# A minibinder at the strand edge of a HutD family protein

An isoleucine sits on a β-strand of the target, a HutD family protein from Gammaproteobacteria, with its backbone free to pair and its side chain open to packing. The starting design, a 90-residue minibinder, meets it with both a strand and a helix.

Target sequence: MNRVLTVDNYQKMPWKNGQGFTLEIARSHGNGLVDFDWRVSIADVKTAGSFSYFPNRKRIIGVLDGGLGLTLHIDQNAPVALYQKQFLHFHGESDVHAELLDEAIRDFNLIYNPDKYAARLQWLNTQDVGSWISDASQVLIFNAKNKLKIIVDAEQYQLNEFETLLVENNHHSRQFSVEADSHYDFCIIELFSK

Starting design: MTPEELDEMVEKIKKAILEKFKDDDDEEYDDIVRLYFNPDENDIKKKASYFKATLDRLSKDLKLVEYPLQVILYKNGEVEVKVLRRKKLN

Here is the predicted structure of the unmutated complex.
Amino acid sequence: MNRVLTVDNYQKMPWKNGQGFTLEIARSHGNGLVDFDWRVSIADVKTAGSFSYFPNRKRIIGVLDGGLGLTLHIDQNAPVALYQKQFLHFHGESDVHAELLDEAIRDFNLIYNPDKYAARLQWLNTQDVGSWISDASQVLIFNAKNKLKIIVDAEQYQLNEFETLLVENNHHSRQFSVEADSHYDFCIIELFSK
Amino acid sequence: MTPEELDEMVEKIKKAILEKFKDDDDEEYDDIVRLYFNPDENDIKKKASYFKATLDRLSKDLKLVEYPLQVILYKNGEVEVKVLRRKKLN
Repeated sequence: MNRVLTVDNYQKMPWKNGQGFTLEIARSHGNGLVDFDWRVSIADVKTAGSFSYFPNRKRIIGVLDGGLGLTLHIDQNAPVALYQKQFLHFHGESDVHAELLDEAIRDFNLIYNPDKYAARLQWLNTQDVGSWISDASQVLIFNAKNKLKIIVDAEQYQLNEFETLLVENNHHSRQFSVEADSHYDFCIIELFSK
Repeated sequence: MTPEELDEMVEKIKKAILEKFKDDDDEEYDDIVRLYFNPDENDIKKKASYFKATLDRLSKDLKLVEYPLQVILYKNGEVEVKVLRRKKLN
């Protein structure tokens, strides 16, 4: 079951301080802040701040756009720089403080239950990749700019800038192909149910 | 391709996956094992069908949840098989 998600489909979640929004692209079943097995979102990071606690979850974040990136202070570990097009994995229970390297950024955020899913986030480039095959039970394809044509098994979809294709409830491998007029990166998220 | 050729490819990839993960079982699932192939097949549709059959067979043989699989067909003709190993205890 494949769906094109646009900004109008994304659930806006204002922050308690009123200074930004989280855009939830999609989640598994459930409601509220912690009732999900996986959740994909985009958020503005305009100032230094701490990440919310998510028990029994793992997180993968990436810098989508804006400034150069973040410095992350995770528990008692050495600080880690996170630049655009990189991903960082950490536990939802970790004590995490983020600082901007320079200017505000938007981050890309996957939170998931590792007892129920394994996950992979990956940037692919339209210049290099023609097709891929995945046995993930959920696949999301996020298109950050330009237009992307995606073929899933034989069905065609068009993604404009900032749109997502959701390919969910897969019980067999799916084949994907992409076509684009220009060369750029797009993001895929694979969730492998246990 | 023939059923024998499919069997051979599946066994080749399976052995390479299991050998790679033989001694690496205490870490979180954030490593990606990559295996690269340069098949002598120019028809993109035939190549994709072959590797889809290979992946489907591997998923069955490796009990999907233990070794999540991806195949990327690059425009330069190269095929990459990627494996995301789950931690042994979850």

That isoleucine is target I133. The binder's strand 2 runs along target G130 to D135, its helix 2 lies over target I133 and S173, and its strands 1 and 3 reach target R120. Nothing here is measured in a lab: every structure and every outcome is computed. Each trial mutates the template, meaning the best design so far, and is compared with it. All mutations are in the binder.

## The loop at K58, helix 2 and the paired strand

Trial 1 is E28V, in a binder loop where the glutamate forms a salt bridge with target K58. Relative to the template, predicted binding is essentially unchanged. V28 makes no lasting contact, and binder S59 also loses its hydrogen bond to target D135. The salt bridge seems to be worth little, as is common for charge pairs exposed to water. The template stays.

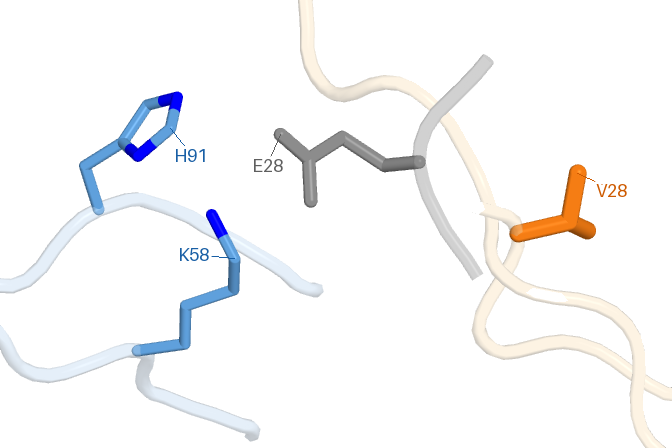
E28V near target K58 and H91, with the old side chain in gray, the new one in orange and target residues in blue. Here and below, any dashes link polar atoms that lie close in one sampled model; the text follows the consensus of the predictions, so the two can differ.

Trial 2 combines K52Y, P68G and L73F. Binder K52 packs on target I133 and hydrogen-bonds to target S173, P68 rests on target F192, and L73 pairs with the target backbone at G130 and S131 while packing on S131 and I133. This variant's predicted binding is weaker than the template's, and it is dropped. F73 keeps the leucine's contacts. Y52 packs on target I133 and S173 but holds only the hydrogen bond to the serine's backbone, and G68 merely grazes the target. Binder L55, V65 and V71 lose packing too. A flexible glycine just before strand 2 may loosen the interface, though the three mutations cannot be separated.

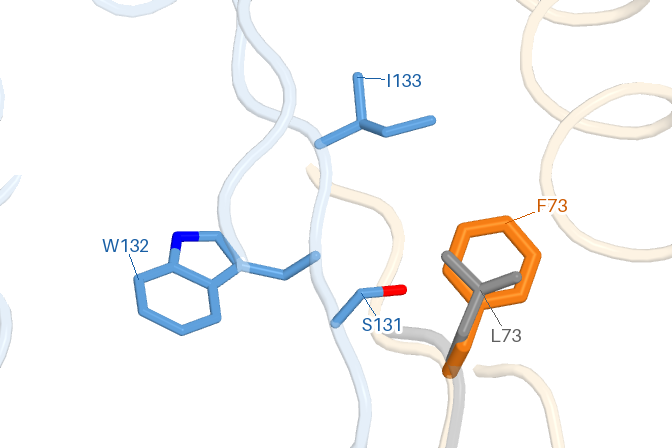
L73F beside target S131, W132 and I133.

Trial 3 is F51I, in helix 2, where the phenylalanine only brushes target I133. With it in place, the binder is predicted to underperform the template, which stays. I51 has no steady contact, binder K52 loses its hydrogen bonds to target S173, and binder L55 comes off target I133. The ring probably helps seat the helix so that its neighbors reach the target, a job that a smaller, β-branched side chain may do less well.

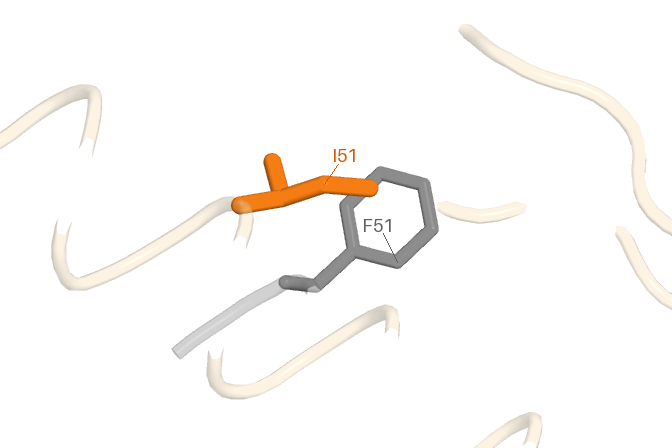
F51I, with the old binder laid onto the new pose and no target residue close enough to draw.

Trial 4, E28T, returns to the glutamate that pairs with target K58. Following this mutation, predicted binding is about the same, and it is not carried forward. T28 makes no steady contact, while binder Y29 now packs on target K58 and binder L84 leaves target F192. Both a nonpolar and a polar replacement now suggest that the salt bridge is dispensable.

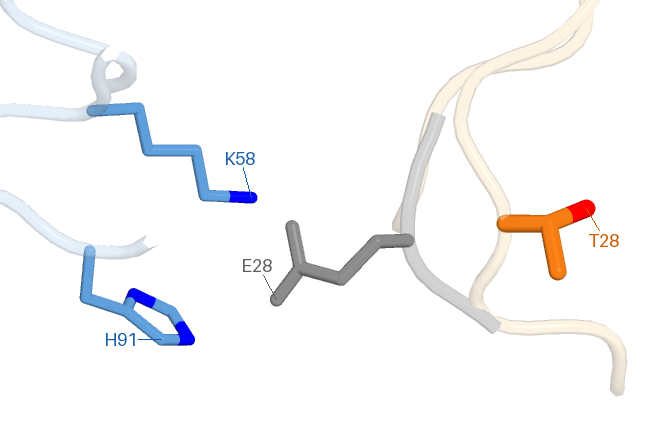
E28T near target K58 and H91.

Trial 5 brings P68F, L69Y and V71M. Binder P68 lies on target F192, L69 hydrogen-bonds through its backbone to target D135, and V71 both pairs with and packs on target I133. Computed binding stays level with the template, which is retained. F68 spreads over target A118, F192, S193 and K194, and Y69 adds packing on target D135. M71 keeps the backbone pairing, but neither it nor binder L73 packs on target I133, and binder S59 and V65 lose contacts. Gains and losses may cancel here.

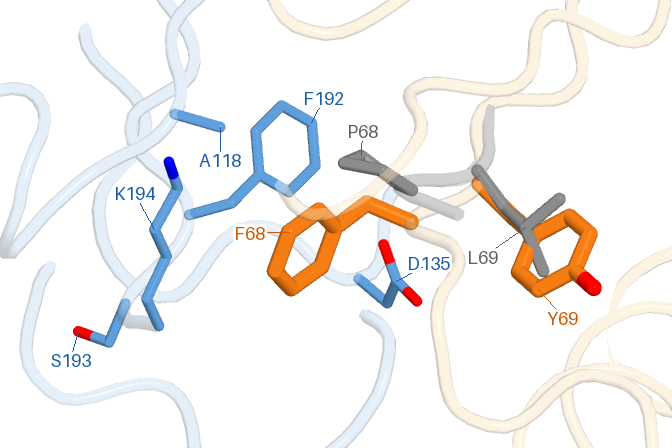
P68F and L69Y among target A118, D135, F192, S193 and K194.

## Strands 2 and 3 and their surroundings

Trial 6 is L84I, in strand 3, where the leucine packs on target R120 and F192. The variant is predicted to bind on par with the template and is set aside. I84 still lies against target R120 but no longer reaches F192. As in trial 4, that contact appears to be expendable.

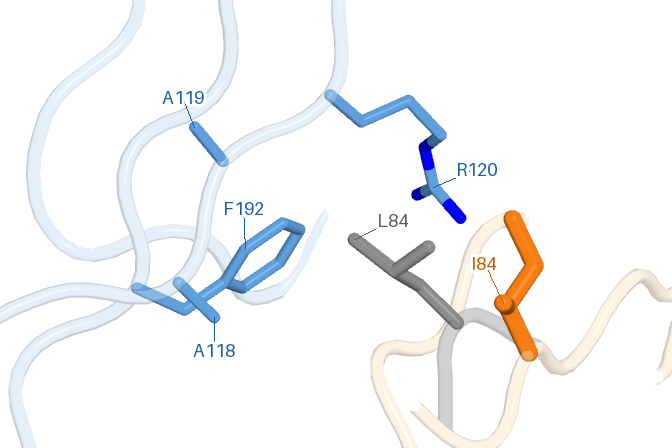
L84I near target A118, A119, R120 and F192.

Trial 7 joins A48F, V83E and N90Q. Binder A48, in helix 2, lightly touches target I133 and Q175, V83 just reaches target R120, and the terminal N90 has no steady contact. With these in place, the binder is predicted to fall far short of the template, and all three are discarded. The model cannot place the variant with confidence, so there are no new contacts to read. A phenylalanine may crowd the space between helix and target, or a glutamate may unsettle strand 3, but neither is tested alone.

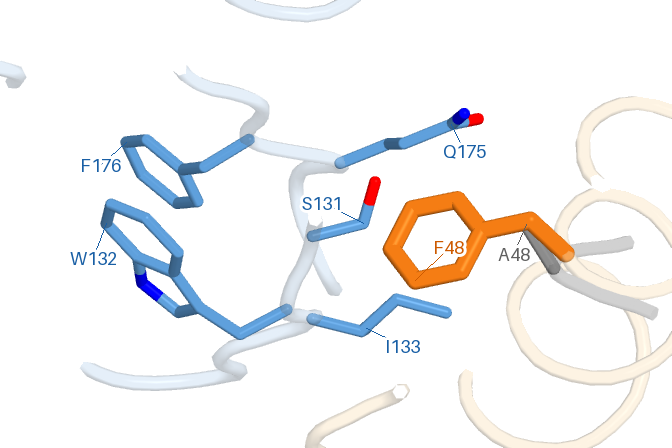
A48F near target S131, W132, I133, Q175 and F176.

Trial 8 is V71F, at the valine that pairs with target I133 and packs on its side chain. Predicted binding is little altered, and the template stays. F71 keeps the backbone pairing, while packing on target I133 disappears at both binder positions 71 and 73. This echoes the methionine of trial 5 and suggests that the backbone matters more here than side-chain size.

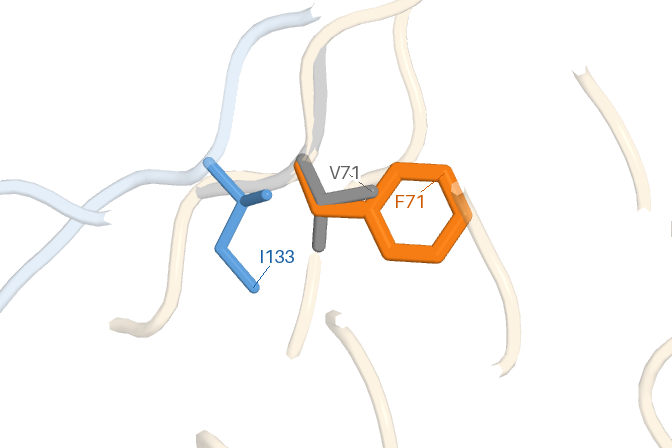
V71F beside target I133.

Trial 9 makes I72K, K75L and L84V. Binder I72 packs on target V129, and L84 on target R120 and F192. Binder K75 hydrogen-bonds to the target backbone at T126 and D128 and lies along D128 to G130. Relative to the template, predicted binding deteriorates sharply, so nothing is kept. No reliable pose emerges. The mutations put a charge at a hydrophobic contact and remove the amine next to an acidic target loop. Either could loosen this end of the strand, and a contribution from L84V cannot be excluded.

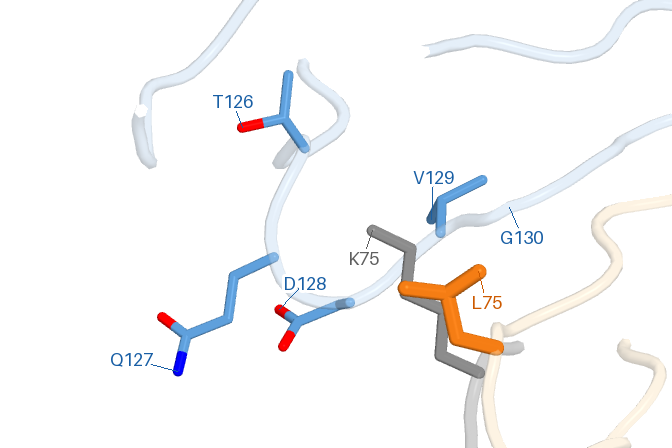
K75L near target T126 to G130, with the variant laid onto the earlier design's pose.

## Helix 2 and the loop that follows

Trial 10 is L62P, in the loop between helix 2 and strand 2, where the leucine has no steady contact with the target. This variant is predicted to bind more strongly than the template and takes its place. P62 makes no steady contact either. Elsewhere, binder D30 gains a salt bridge with target K58, D56 a hydrogen bond to the backbone of target S173, and L89 packing on target P114. Binder V65 leaves target K194, and L73 leaves target I133. Proline may stiffen the loop in a useful shape, but the contacts do not directly explain the gain.

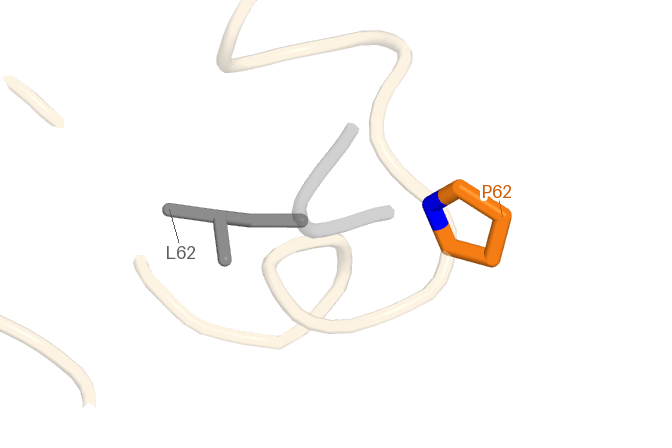
L62P, with the old binder laid onto the new pose and no target residue close enough to draw.

Trial 11 combines I32Y, A48T and D56Q. Binder I32, in strand 1, packs on target R120, A48 skims target S131, I133 and Q175, and D56 hydrogen-bonds to the side chain and backbone of target S173. The variant is expected to bind less well than the template and is dropped. It adopts a different pose. Y32 packs on target A118, A119, R120 and F192 and hydrogen-bonds to the backbone of A119, T48 has no steady contact, and Q56 lies on target R120. The tyrosine's wider footprint apparently fails to make up for moving helix 2 from its site, though which mutation drives the move is unclear.

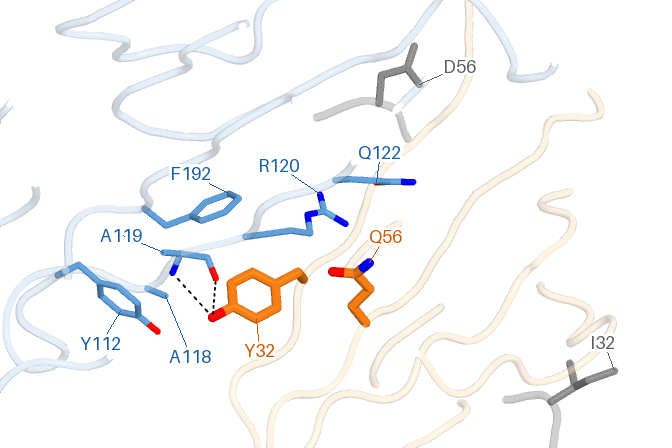
I32Y and D56Q among target Y112, A118, A119, R120, Q122 and F192, with the old binder laid onto the new pose.

## The strand edge and its flanks

Trial 12 changes one face of strand 2 with L69K, V71A and L73V. In the template, binder L69, V71 and L73 pair with the target backbone at D135, I133 and G130 to S131 respectively, and of these only L73 adds packing, on S131. Following these mutations, predicted binding is enhanced, and the variant becomes the template. The pairing survives throughout. K69 adds packing and a salt bridge with target D135, A71 packs on target I133, and V73 stays on target S131.

Binder K45 and A48 also gain contacts with target Q175, and Y29 with target A118, while D30, I32 and S59 lose theirs with target K58, R120 and D135. Lysine complements the aspartate, and the smaller side chains may let helix 2 settle closer, but the credit belongs to the set.

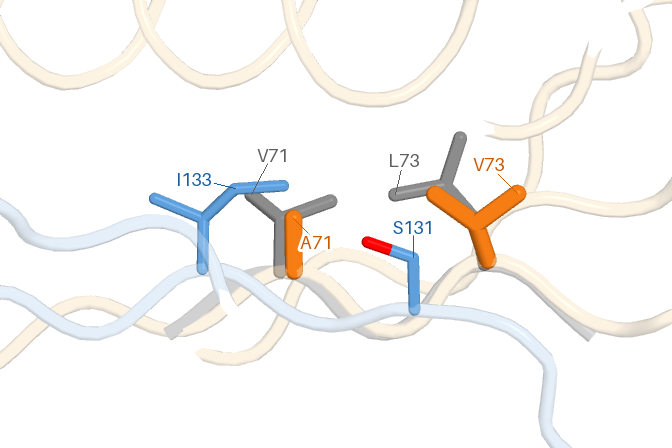
L73V and V71A beside target S131 and I133.

Trial 13 is Y29F, P68E and Y74W. Binder Y29 packs on target A118 and A119, P68 on target F192, and Y74 on target D128 and V129. Against the template, predicted binding declines, and the mutations are not kept. F29 moves to target K58, H89, F90 and H91, with binder E28 also meeting target H91. E68 still touches target F192 but brings a negative charge close to target D135. W74 adds target L124, while binder I72 loses target V129 and K45 loses target Q175. Charge repulsion, a displaced loop and crowding by the tryptophan are all plausible causes.

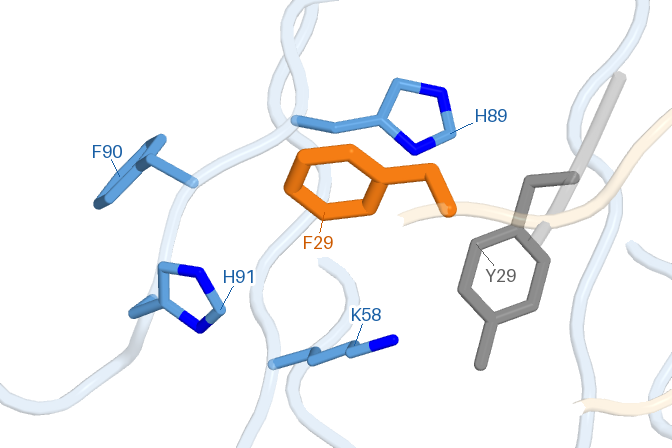
Y29F near target K58, H89, F90 and H91, with the old binder laid onto the new pose.

Trial 14 is S49D, at a helix 2 serine that hydrogen-bonds to target Q175. The variant's computed binding is comparable to the template's, which stands. D49 keeps that bond, as suits a carboxylate facing an amide. Binder Y29, K45 and K52 lose contacts with target A118, Q175 and S173 respectively, at no evident net cost.

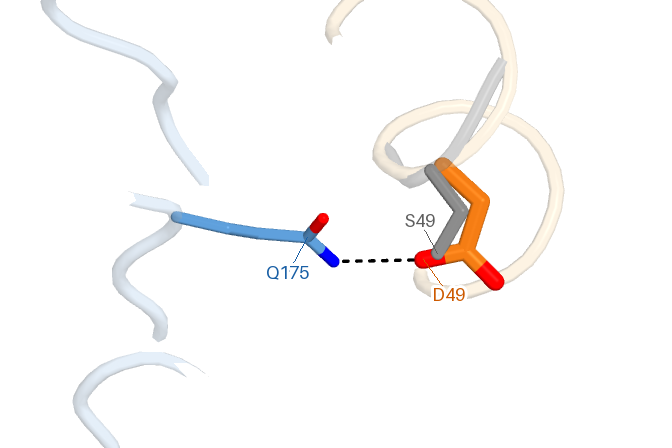
S49D beside target Q175.

Trial 15 puts S49D together with A16G and R86F. Binder S49 hydrogen-bonds to target Q175, A16 in helix 1 has no steady contact, and R86 packs on target K194. With these in place, the binder is predicted to do far worse than the template, which stays. The pose shifts and none of the new residues holds a steady contact. Binder Y29, I44 and K45 also come away from target A118, G130 and Q175. Since S49D alone is tolerated, suspicion falls on A16G, which may weaken helix 1, on R86F, or on the combination.

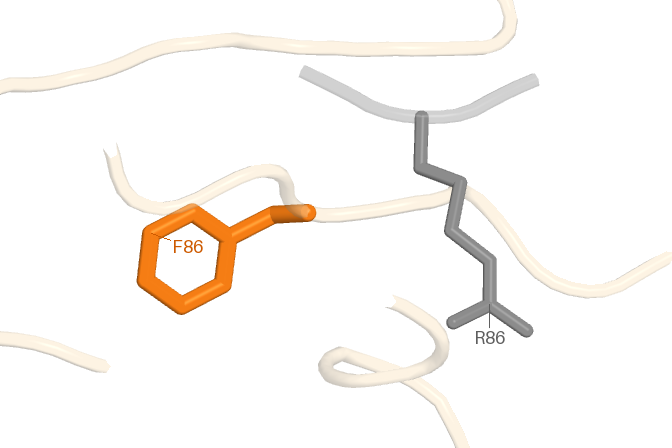
R86F, with the old binder laid onto the new pose and no target residue close enough to draw.

## What this target wants

The best design is that of trial 12, carrying L62P, L69K, V71A and L73V. It is predicted to bind better than the start, with a confidently modelled interface.

Final design: MTPEELDEMVEKIKKAILEKFKDDDDEEYDDIVRLYFNPDENDIKKKASYFKATLDRLSKDPKLVEYPKQAIVYKNGEVEVKVLRRKKLN

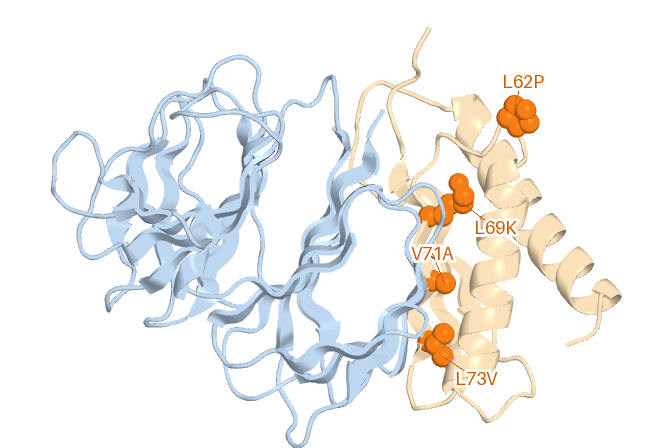
The whole final complex, with the target in pale blue, the binder in pale orange and the side chains that differ from the start as orange spheres.

The predictions favor a binder strand, here positions 69 to 75, whose backbone pairs along target D128 to D135. They favor lysine at 69 opposite target D135 together with small nonpolar residues at 71 and 73, where larger ones bring no gain. The best design also keeps hydrophobic I72 and Y74 on target V129, K75 at the target's T126 to G130 loop, and polar Q70 bonded to target R120, Q122 and E190.

Helix 2 supplies the other main surface. The models favor keeping binder A48 small by target Q175, L55 on target I133 with aromatic F51 in support, and hydrogen-bonding side chains at 49, 52 and 56 for target Q175 and S173. Proline is favored at 62, although it makes no steady contact. The salt bridge to target K58 and binder L84's contact with target F192 look optional.

The clearest change to avoid is F51I. The other warnings come only from combined mutations and are less certain: larger residues at binder position 48, glycine or an acid at 68, a charge at 72, glycine in helix 1, and loss of D56, K75 or R86.